Gripping a helical surface that mixes positive charges, negative charges and greasy patches is a matching problem: each charge that gets covered needs a partner, and each nonpolar patch needs a side chain that fits. Here that surface belongs to an RST domain-containing protein from Pentapetalae, and the binder is an antibody Fv.

Target sequence: MPFPTLFSAISREVPPCDMKQVHMHYEQFRAKRLSRGDFVKKLRQIVGDTLLRSTLTELQCKVLFSYQISFLV

Starting binder: VH: EVQLQQSGTVLARPGASVKMSCEASGYDDNDVDIHWVKQRPGQGLEWIGAIDLGDGETSYIQKFKGKAKLTAVTSTTSVYMELSSLTNEDSAVYYCTLQYGGTVTHYWGQGTLVTVSA VL: EIVLTQSPVTLSVTPGDSVSLSCRASRDVSFLLHWFQQTSHESPRLLIKYADVLESGIPSRFSGSGSGTDFTLSINSVETEDFGMYFCQQTQSSLHTFGGGTKLEIK

The two are predicted to dock like this:
């Protein structure tokens, strides 16, 4: 799951100031000044596990549903 | 260190086509885009479009659809922009930039000057 | 496509003056508005990201503010190396449009 897709999916449910912090930590991760594990930890702290789990499930269901439709066609 | 090296100055006639290159190095995954920006002399920046180096997907601002075409060579770090049906309005410096997905543009090429004259 | 309107087009000042440059978006871009500087013959460089976050290595006399549709770049006590062009860019849309620019010139 690409992180930018996740950020887009959660942005309506997360306050803008919190989303700005998410983007800032992601910039540090891409600059190799923050590990992936530490970034995920900060993401969970800012966004919360409930929203992250529900969003990931929704995104995974969309991918599976699209795959199933393509397979049936 | 990320580096973007662009091809040299182009002199062209109206109606011709030009193809310029941008060679990217020093990045470390496939979640990168190459974006192209036009700047006429003494004027501002115009975003043209982008190409995803991971899957080759392109996007263009409406003004440049049919004017600009972005391609990437499958096994290299080189991206190309072709401008067709050149007019005097296409005379500009064209920059390529590298952007990691979900970040802002941090890396700029040196620019390619295109001059279209009769 | 999101249009960014920068004002003024040209701003003439004396070194030591403090100035503000405006960028207005045609649609809500949240905090996804960034500022670039271009001096002389060089490629643009990033000054401010995400409306108000100073890029590493940029002098603290630069600052940004705003959200949604109205944004401001401020320069406290302009120095001679600050003269040049300033552009805003939005990344809310996948089409990363720029504003038309503001020229900061010596009076």
């Amino acid at each position: 799951m690409p992180f930018p897709t996740l950020f887009s999916a959660i942005s309506r449910e997360v306050p803008p100031c919190d989303m700005k912090q998410v983007h800032m930590h992601y910039e540090q991760f891409r600059a190799k000044r923050l590990s992936r594990g530490d970034f995920v930890k900060k993401l969970r702290q800012i966004v919360g596990d409930t929203l992250l789990r529900s969003t990931l499930t929704e995104l995974q269901c969309k991918v599976l549903f699209s795959y199933q439709i393509s397979f049936l066609v | 260190e990320v580096q973007l090296q662009q091809s040299g100055t182009v002199l062209a006639r109206p109606g011709a086509s030009v193809k310029m290159s941008c060679e990217a190095s020093g990045y470390d995954d496939n979640d990168v885009d190459i974006h192209w920006v036009k700047q006429r002399p003494g004027q501002g920046l115009e975003w043209i479009g982008a190409i995803d180096l991971g899957d080759g997907e392109t996007s263009y601002i409406q003004k440049f659809k049919g004017k600009a075409k972005l391609t990437a060579v499958t096994s290299t770090t080189s991206v190309y922009m072709e401008l067709s049906s050149l007019t005097n309005e296409d005379s500009a410096v064209y920059y390529c930039t590298l952007q990691y997905g979900g970040t802002v543009t941090h890396y700029w090429g040196q620019g390619t000057l295109v001059t279209v004259s009769a | 496509e999101i249009v960014l309107t920068q004002s003024p087009v040209t701003l003439s000042v004396t070194p030591g003056d403090s100035v503000s440059l405006s960028c207005r978006a045609s649609r809500d871009v949240s905090f996804l508005l960034h500022w670039f500087q271009q001096t002389s013959h060089e490629s643009p460089r990033l000054l401010i990201k995400y409306a108000d976050v100073l890029e590493s290595g940029i002098p603290s006399r630069f600052s940004g503010s705003g959200s949604g549709t109205d944004f401001t770049l401020s320069i406290n006590s302009v120095e001679t190396e600050d003269f040049g062009m300033y552009f805003c860019q939005q990344t809310q849309s996948s089409l990363h449009t720029f504003g038309g620019g503001t020229k900061l010139e010596i009076k």

Binder residues are marked HC (heavy chain) or LC (light chain), and unmarked residues are the target's. Numbering is sequential along each chain. All structures and binding effects here come from computation rather than measurement.

At the start, the light chain covers the stretch from P16 to E27, while the heavy chain meets Y26, E27, R30 and K32. Each variant is made from, and compared with, the incumbent, the best design so far.

## Variant 1

Q: Would LC D52->L hurt the binder's predicted grip on the target?

A: Yes, it would weaken it greatly. LC D52, in CDR-L2, forms a salt bridge with K20. Leucine is similar in size but uncharged, and the variant cannot be placed confidently on the target. The lysine probably needs its negative partner.

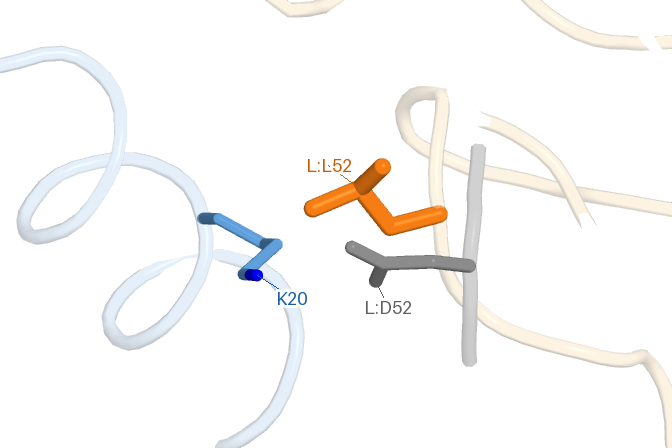
LC D52->L beside K20, with the old side chain gray, the new one orange and the target blue. Each close-up shows one of several predicted models, with close polar atoms joined by dashes; the description keeps to bonds found in a majority of the models.

## Variant 2

Q: Does LC D52->E leave the target bound more firmly than the incumbent does?

A: No, less firmly, by prediction. Glutamate keeps the charge but is one carbon longer, and no reliable pose emerges. The K20 salt bridge seems to depend on reach as well as charge.

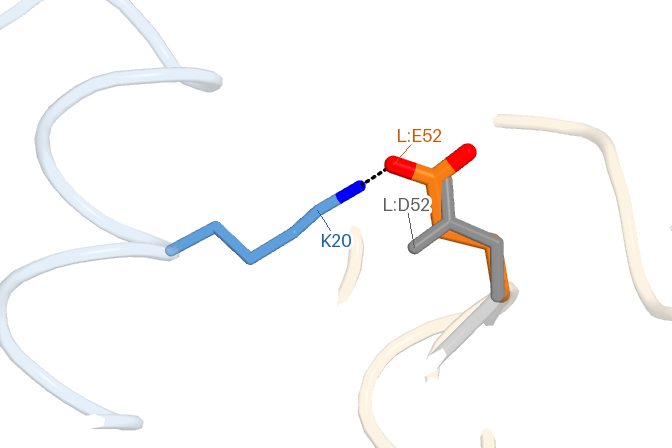
LC D52->E beside K20.

## Variant 3

Q: Is LC Y50->S an upgrade for binding?

A: No, it's a large predicted downgrade. This CDR-L2 tyrosine lies against K20, H23, M24 and E27 and hydrogen-bonds to E27. Serine keeps a hydroxyl but has neither the ring nor the reach, which may explain why the modelled complex becomes uncertain.

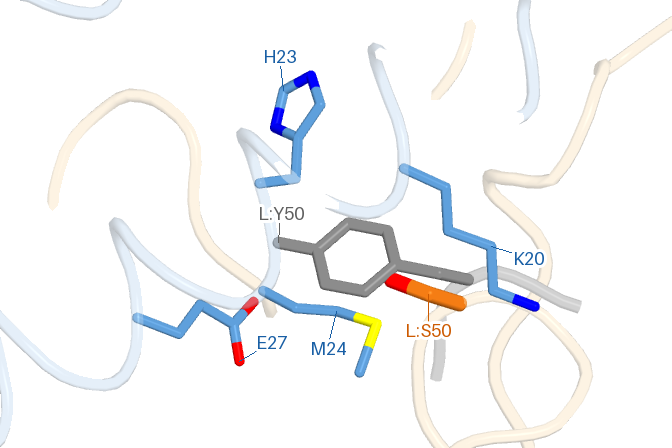
LC Y50->S with K20, H23, M24 and E27.

## Variant 4

Q: Can the HC G101->I variant out-bind the incumbent?

A: Yes, it is predicted to. The CDR-H3 glycine only grazes P4 and Y26, whereas isoleucine packs against P4. Added nonpolar contact with the proline ring is the likely benefit. The mutation is carried forward.

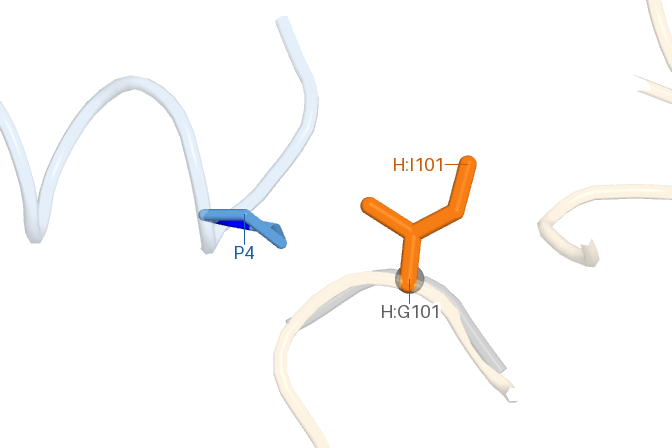
HC G101->I beside P4.

## Variant 5

Q: Would LC Y50->E strengthen the binder's grip?

A: No, the computed grip is much weaker, with no dependable pose. Glutamate gives up the ring that covers H23 and M24, and may also be repelled by E27.

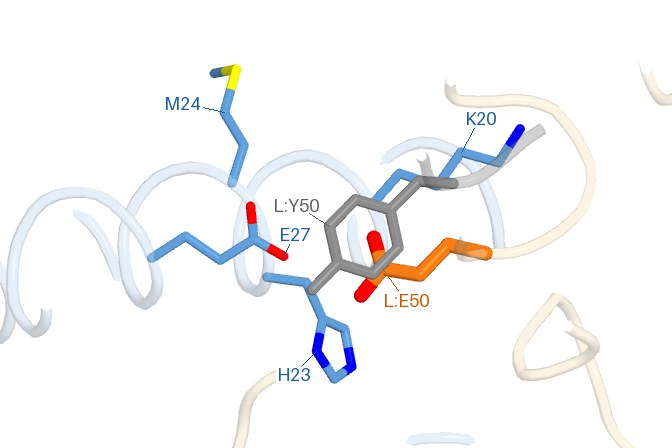
LC Y50->E with K20, H23, M24 and E27.

## Variant 6

Q: Is HC T103->A predicted to strengthen or weaken binding?

A: To weaken it. The CDR-H3 threonine nestles against Y26, E27 and R30, but alanine only brushes Y26 and E27. HC I101 gains a backbone hydrogen bond to Y26, apparently too little to repay the lost packing.

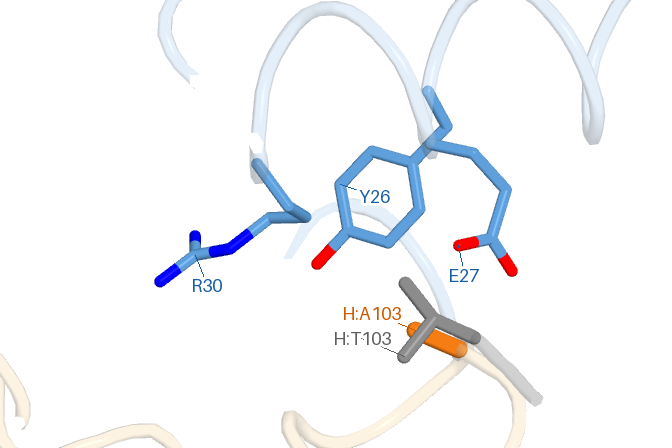
HC T103->A with Y26, E27 and R30.

## Variant 7

Q: Would HC V104->F hurt the binder's grip?

A: Yes, it is expected to weaken binding. HC V104, in CDR-H3, makes a backbone hydrogen bond to E27. With phenylalanine the pose is uncertain, perhaps because a bulky ring crowds the loop's approach.

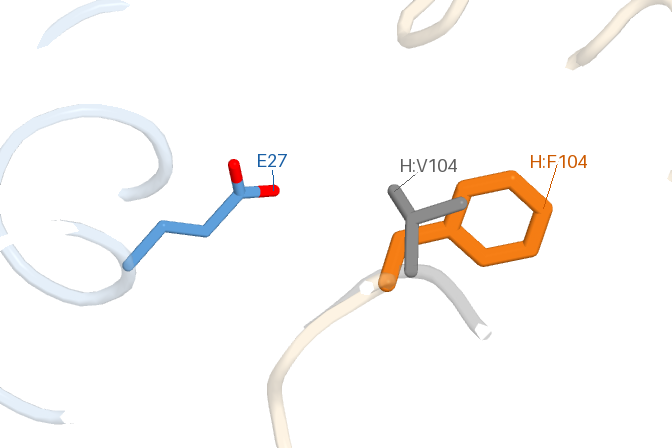
HC V104->F beside E27.

## Variant 8

Q: Does HC D55->N leave the target bound more firmly?

A: No, about as firmly in the model. Neither residue at this CDR-H2 position keeps contact with the target, so the lost charge seems to matter little. The incumbent stays.

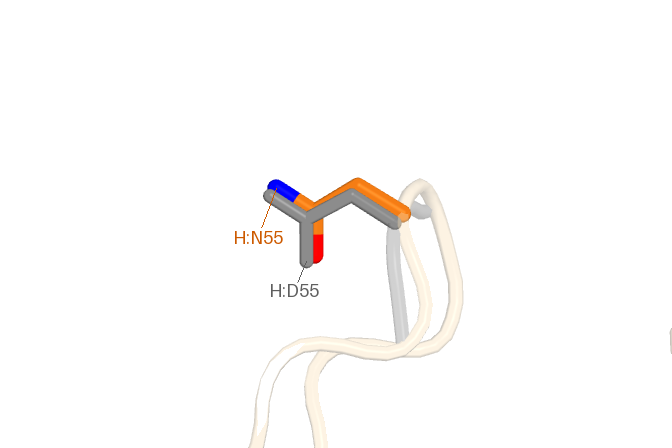
HC D55->N, with no target residue near enough to draw.

## Variant 9

Q: Is LC F31->E an upgrade over the incumbent?

A: No, it's a steep computed downgrade. The CDR-L1 phenylalanine rests on P16, M19, K20 and H23. Glutamate might seem a partner for K20, but no convincing pose results. This patch probably needs broad nonpolar cover.

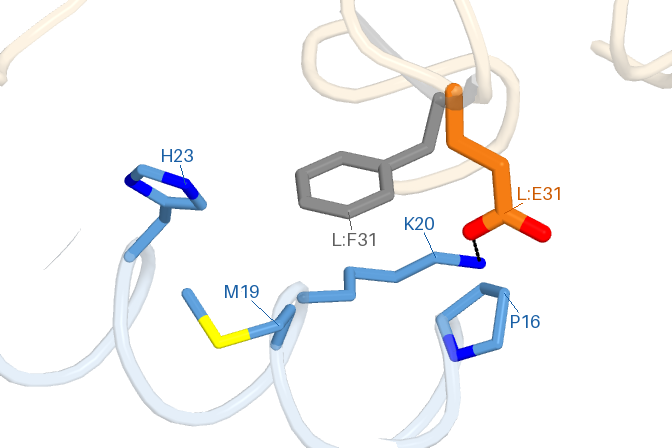
LC F31->E with P16, M19, K20 and H23.

## Variant 10

Q: Can the HC I34->V variant out-bind the incumbent?

A: No, it roughly ties in the prediction and is not kept. The mutation trims a carbon from a CDR-H1 residue that has no lasting target contact before or after.

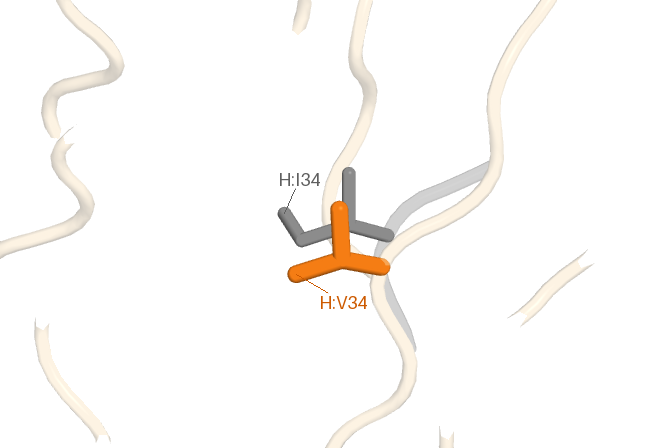
HC I34->V, with no target residue near enough to draw.

## Variant 11

Q: Would HC V104->T strengthen the binder's grip?

A: Yes, it strengthens predicted binding. Threonine has valine's shape with a hydroxyl in place of a methyl, so it keeps the backbone hydrogen bond to E27 and adds one from its side chain. Elsewhere, HC D31 and HC I101 gain backbone hydrogen bonds to R30, while HC I101 stops packing on P4, so the benefit may be partly indirect. The mutation joins HC G101->I in the incumbent.

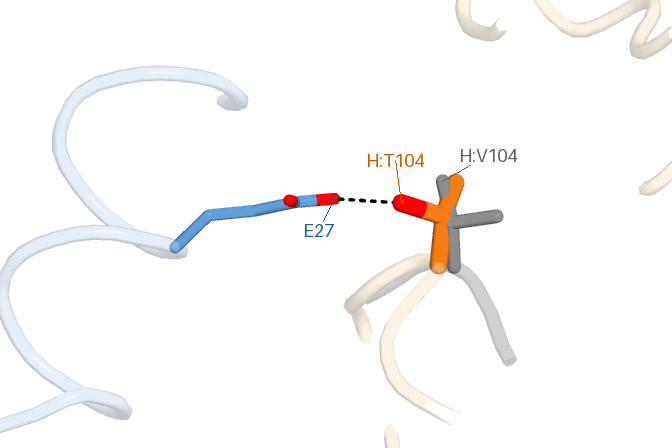
HC V104->T beside E27.

## Variant 12

Q: Is HC T105->S predicted to strengthen or weaken binding?

A: To weaken it. This CDR-H3 threonine only skims E27, and serine, a methyl shorter, has no steady contact. So faint a contact hardly explains the loss, though the branched side chain may also brace the loop.

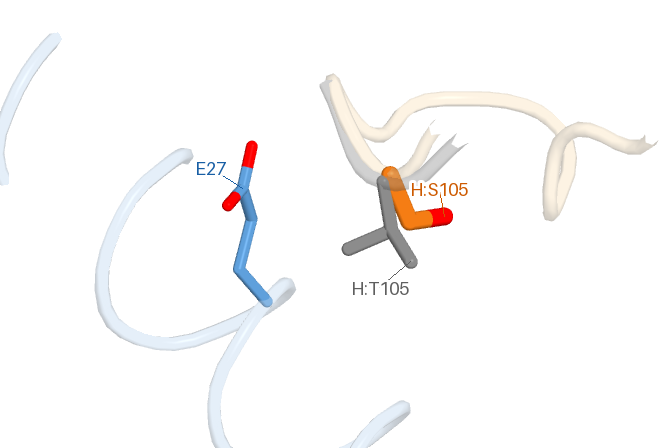
HC T105->S beside E27.

## Variant 13

Q: Would HC T104->H hurt the binder's grip?

A: Yes, it would sharply weaken modelled binding. Histidine still hydrogen-bonds to E27, but the backbone bond disappears, and the backbone bond of HC I101 switches from R30 to Y26. As with phenylalanine, a ring seems too large here.

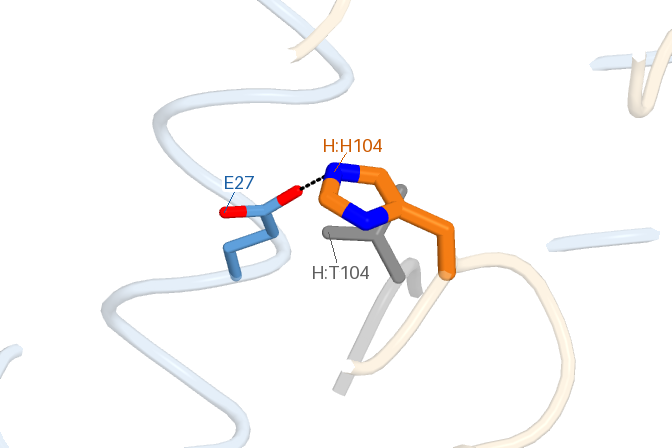
HC T104->H beside E27.

## Variant 14

Q: Does HC I101->D leave the target bound more firmly?

A: No, far less firmly, according to the prediction. Aspartate forms no salt bridge with R30, and this position's backbone hydrogen bond moves from R30 to Y26. An unpaired charge probably suits the spot poorly compared with a nonpolar side chain.

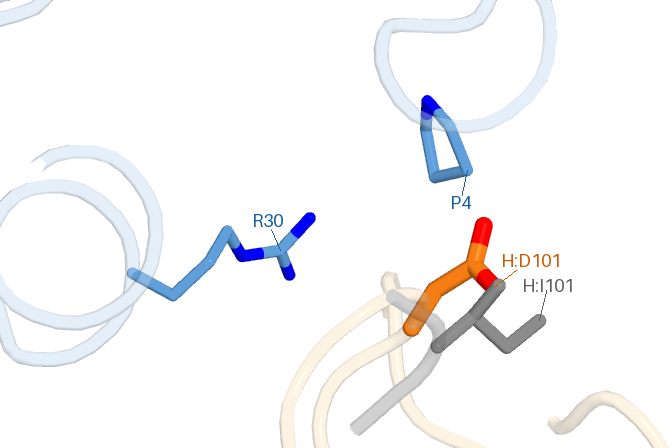
HC I101->D with P4 and R30.

## Variant 15

Q: Is LC Y50->Q an upgrade for binding?

A: No, it's a major predicted downgrade, without a trustworthy pose. Glutamine is neutral and could hydrogen-bond to E27, yet it fares as poorly as serine and glutamate. The missing aromatic ring is the likely common cause.

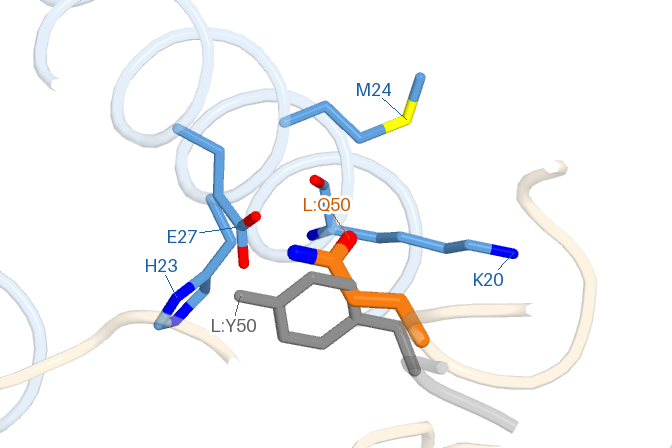
LC Y50->Q with K20, H23, M24 and E27.

## Variant 16

Q: Can LC D52->E, now alongside HC G101->I/V104->T, out-bind the incumbent?

A: No, it is predicted to fall far short, and the pose is again uncertain. The heavy-chain mutations do not seem to make up for disturbing the aspartate's pairing with K20.

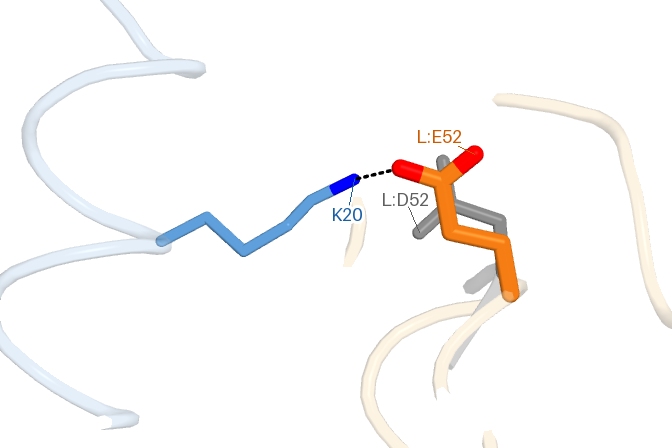
LC D52->E beside K20.

## Variant 17

Q: Would HC T105->I strengthen the binder's grip?

A: Yes, the computed grip is stronger. Isoleucine keeps threonine's branching but is larger and nonpolar, and it packs against E27, presumably along the glutamate's carbon stem. Together with the serine result, this suggests that the position rewards extra nonpolar bulk. The mutation is carried forward.

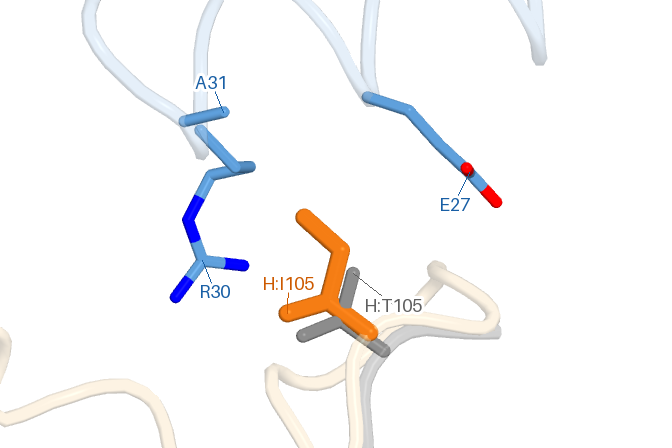
HC T105->I with E27, R30 and A31.

## Variant 18

Q: Is HC V32->I predicted to strengthen or weaken binding?

A: Neither; predicted binding stays about the same. The CDR-H1 valine makes only glancing contact with R30, and isoleucine makes no steady contact, so little is at stake. The incumbent stays.

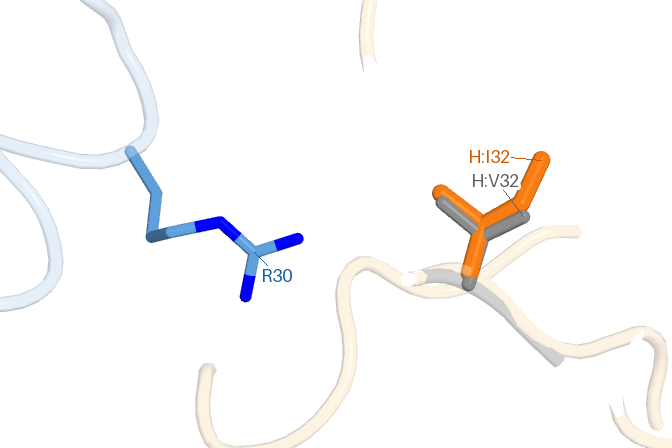
HC V32->I beside R30.

## The final design

The best design carries HC G101->I/V104->T/T105->I, all in CDR-H3. It is predicted to bind far better than the start, with a confidently modelled interface.

Final binder: VH: EVQLQQSGTVLARPGASVKMSCEASGYDDNDVDIHWVKQRPGQGLEWIGAIDLGDGETSYIQKFKGKAKLTAVTSTTSVYMELSSLTNEDSAVYYCTLQYIGTTIHYWGQGTLVTVSA VL: EIVLTQSPVTLSVTPGDSVSLSCRASRDVSFLLHWFQQTSHESPRLLIKYADVLESGIPSRFSGSGSGTDFTLSINSVETEDFGMYFCQQTQSSLHTFGGGTKLEIK

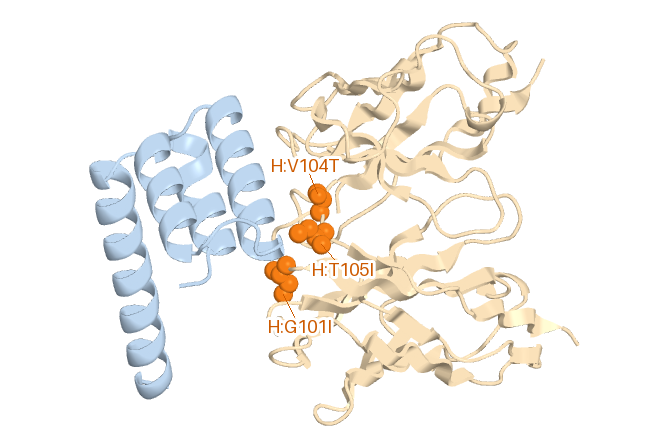
The final complex, with the target pale blue, the binder pale orange and the side chains that differ from the start as orange spheres.

## What this target wants

On the light chain, the predictions favor aromatic rings at LC F31 and LC Y50 to cover the surface from P16 to E27, and a short acid at LC D52 to pair with K20. LC K49 and LC V53 also pack on M24, and LC K49 forms a salt bridge with E27 in the final model, though neither is varied.

On the heavy chain, they favor nonpolar isoleucines at HC 101 and HC 105, threonine's packing at HC 103, and a compact hydrogen-bond donor for E27 at HC 104. R30 is held by salt bridges from HC D29 and HC D31 and by packing from HC Y100, all untested by mutation.

The predictions argue against replacing the light-chain rings with polar side chains, lengthening or neutralizing LC D52, putting a ring at HC 104 or an acid at HC 101, and shrinking HC 103 or HC 105. Conservative mutations with little or no target contact, at HC 32, HC 34 and HC 55, leave predicted binding about where it was.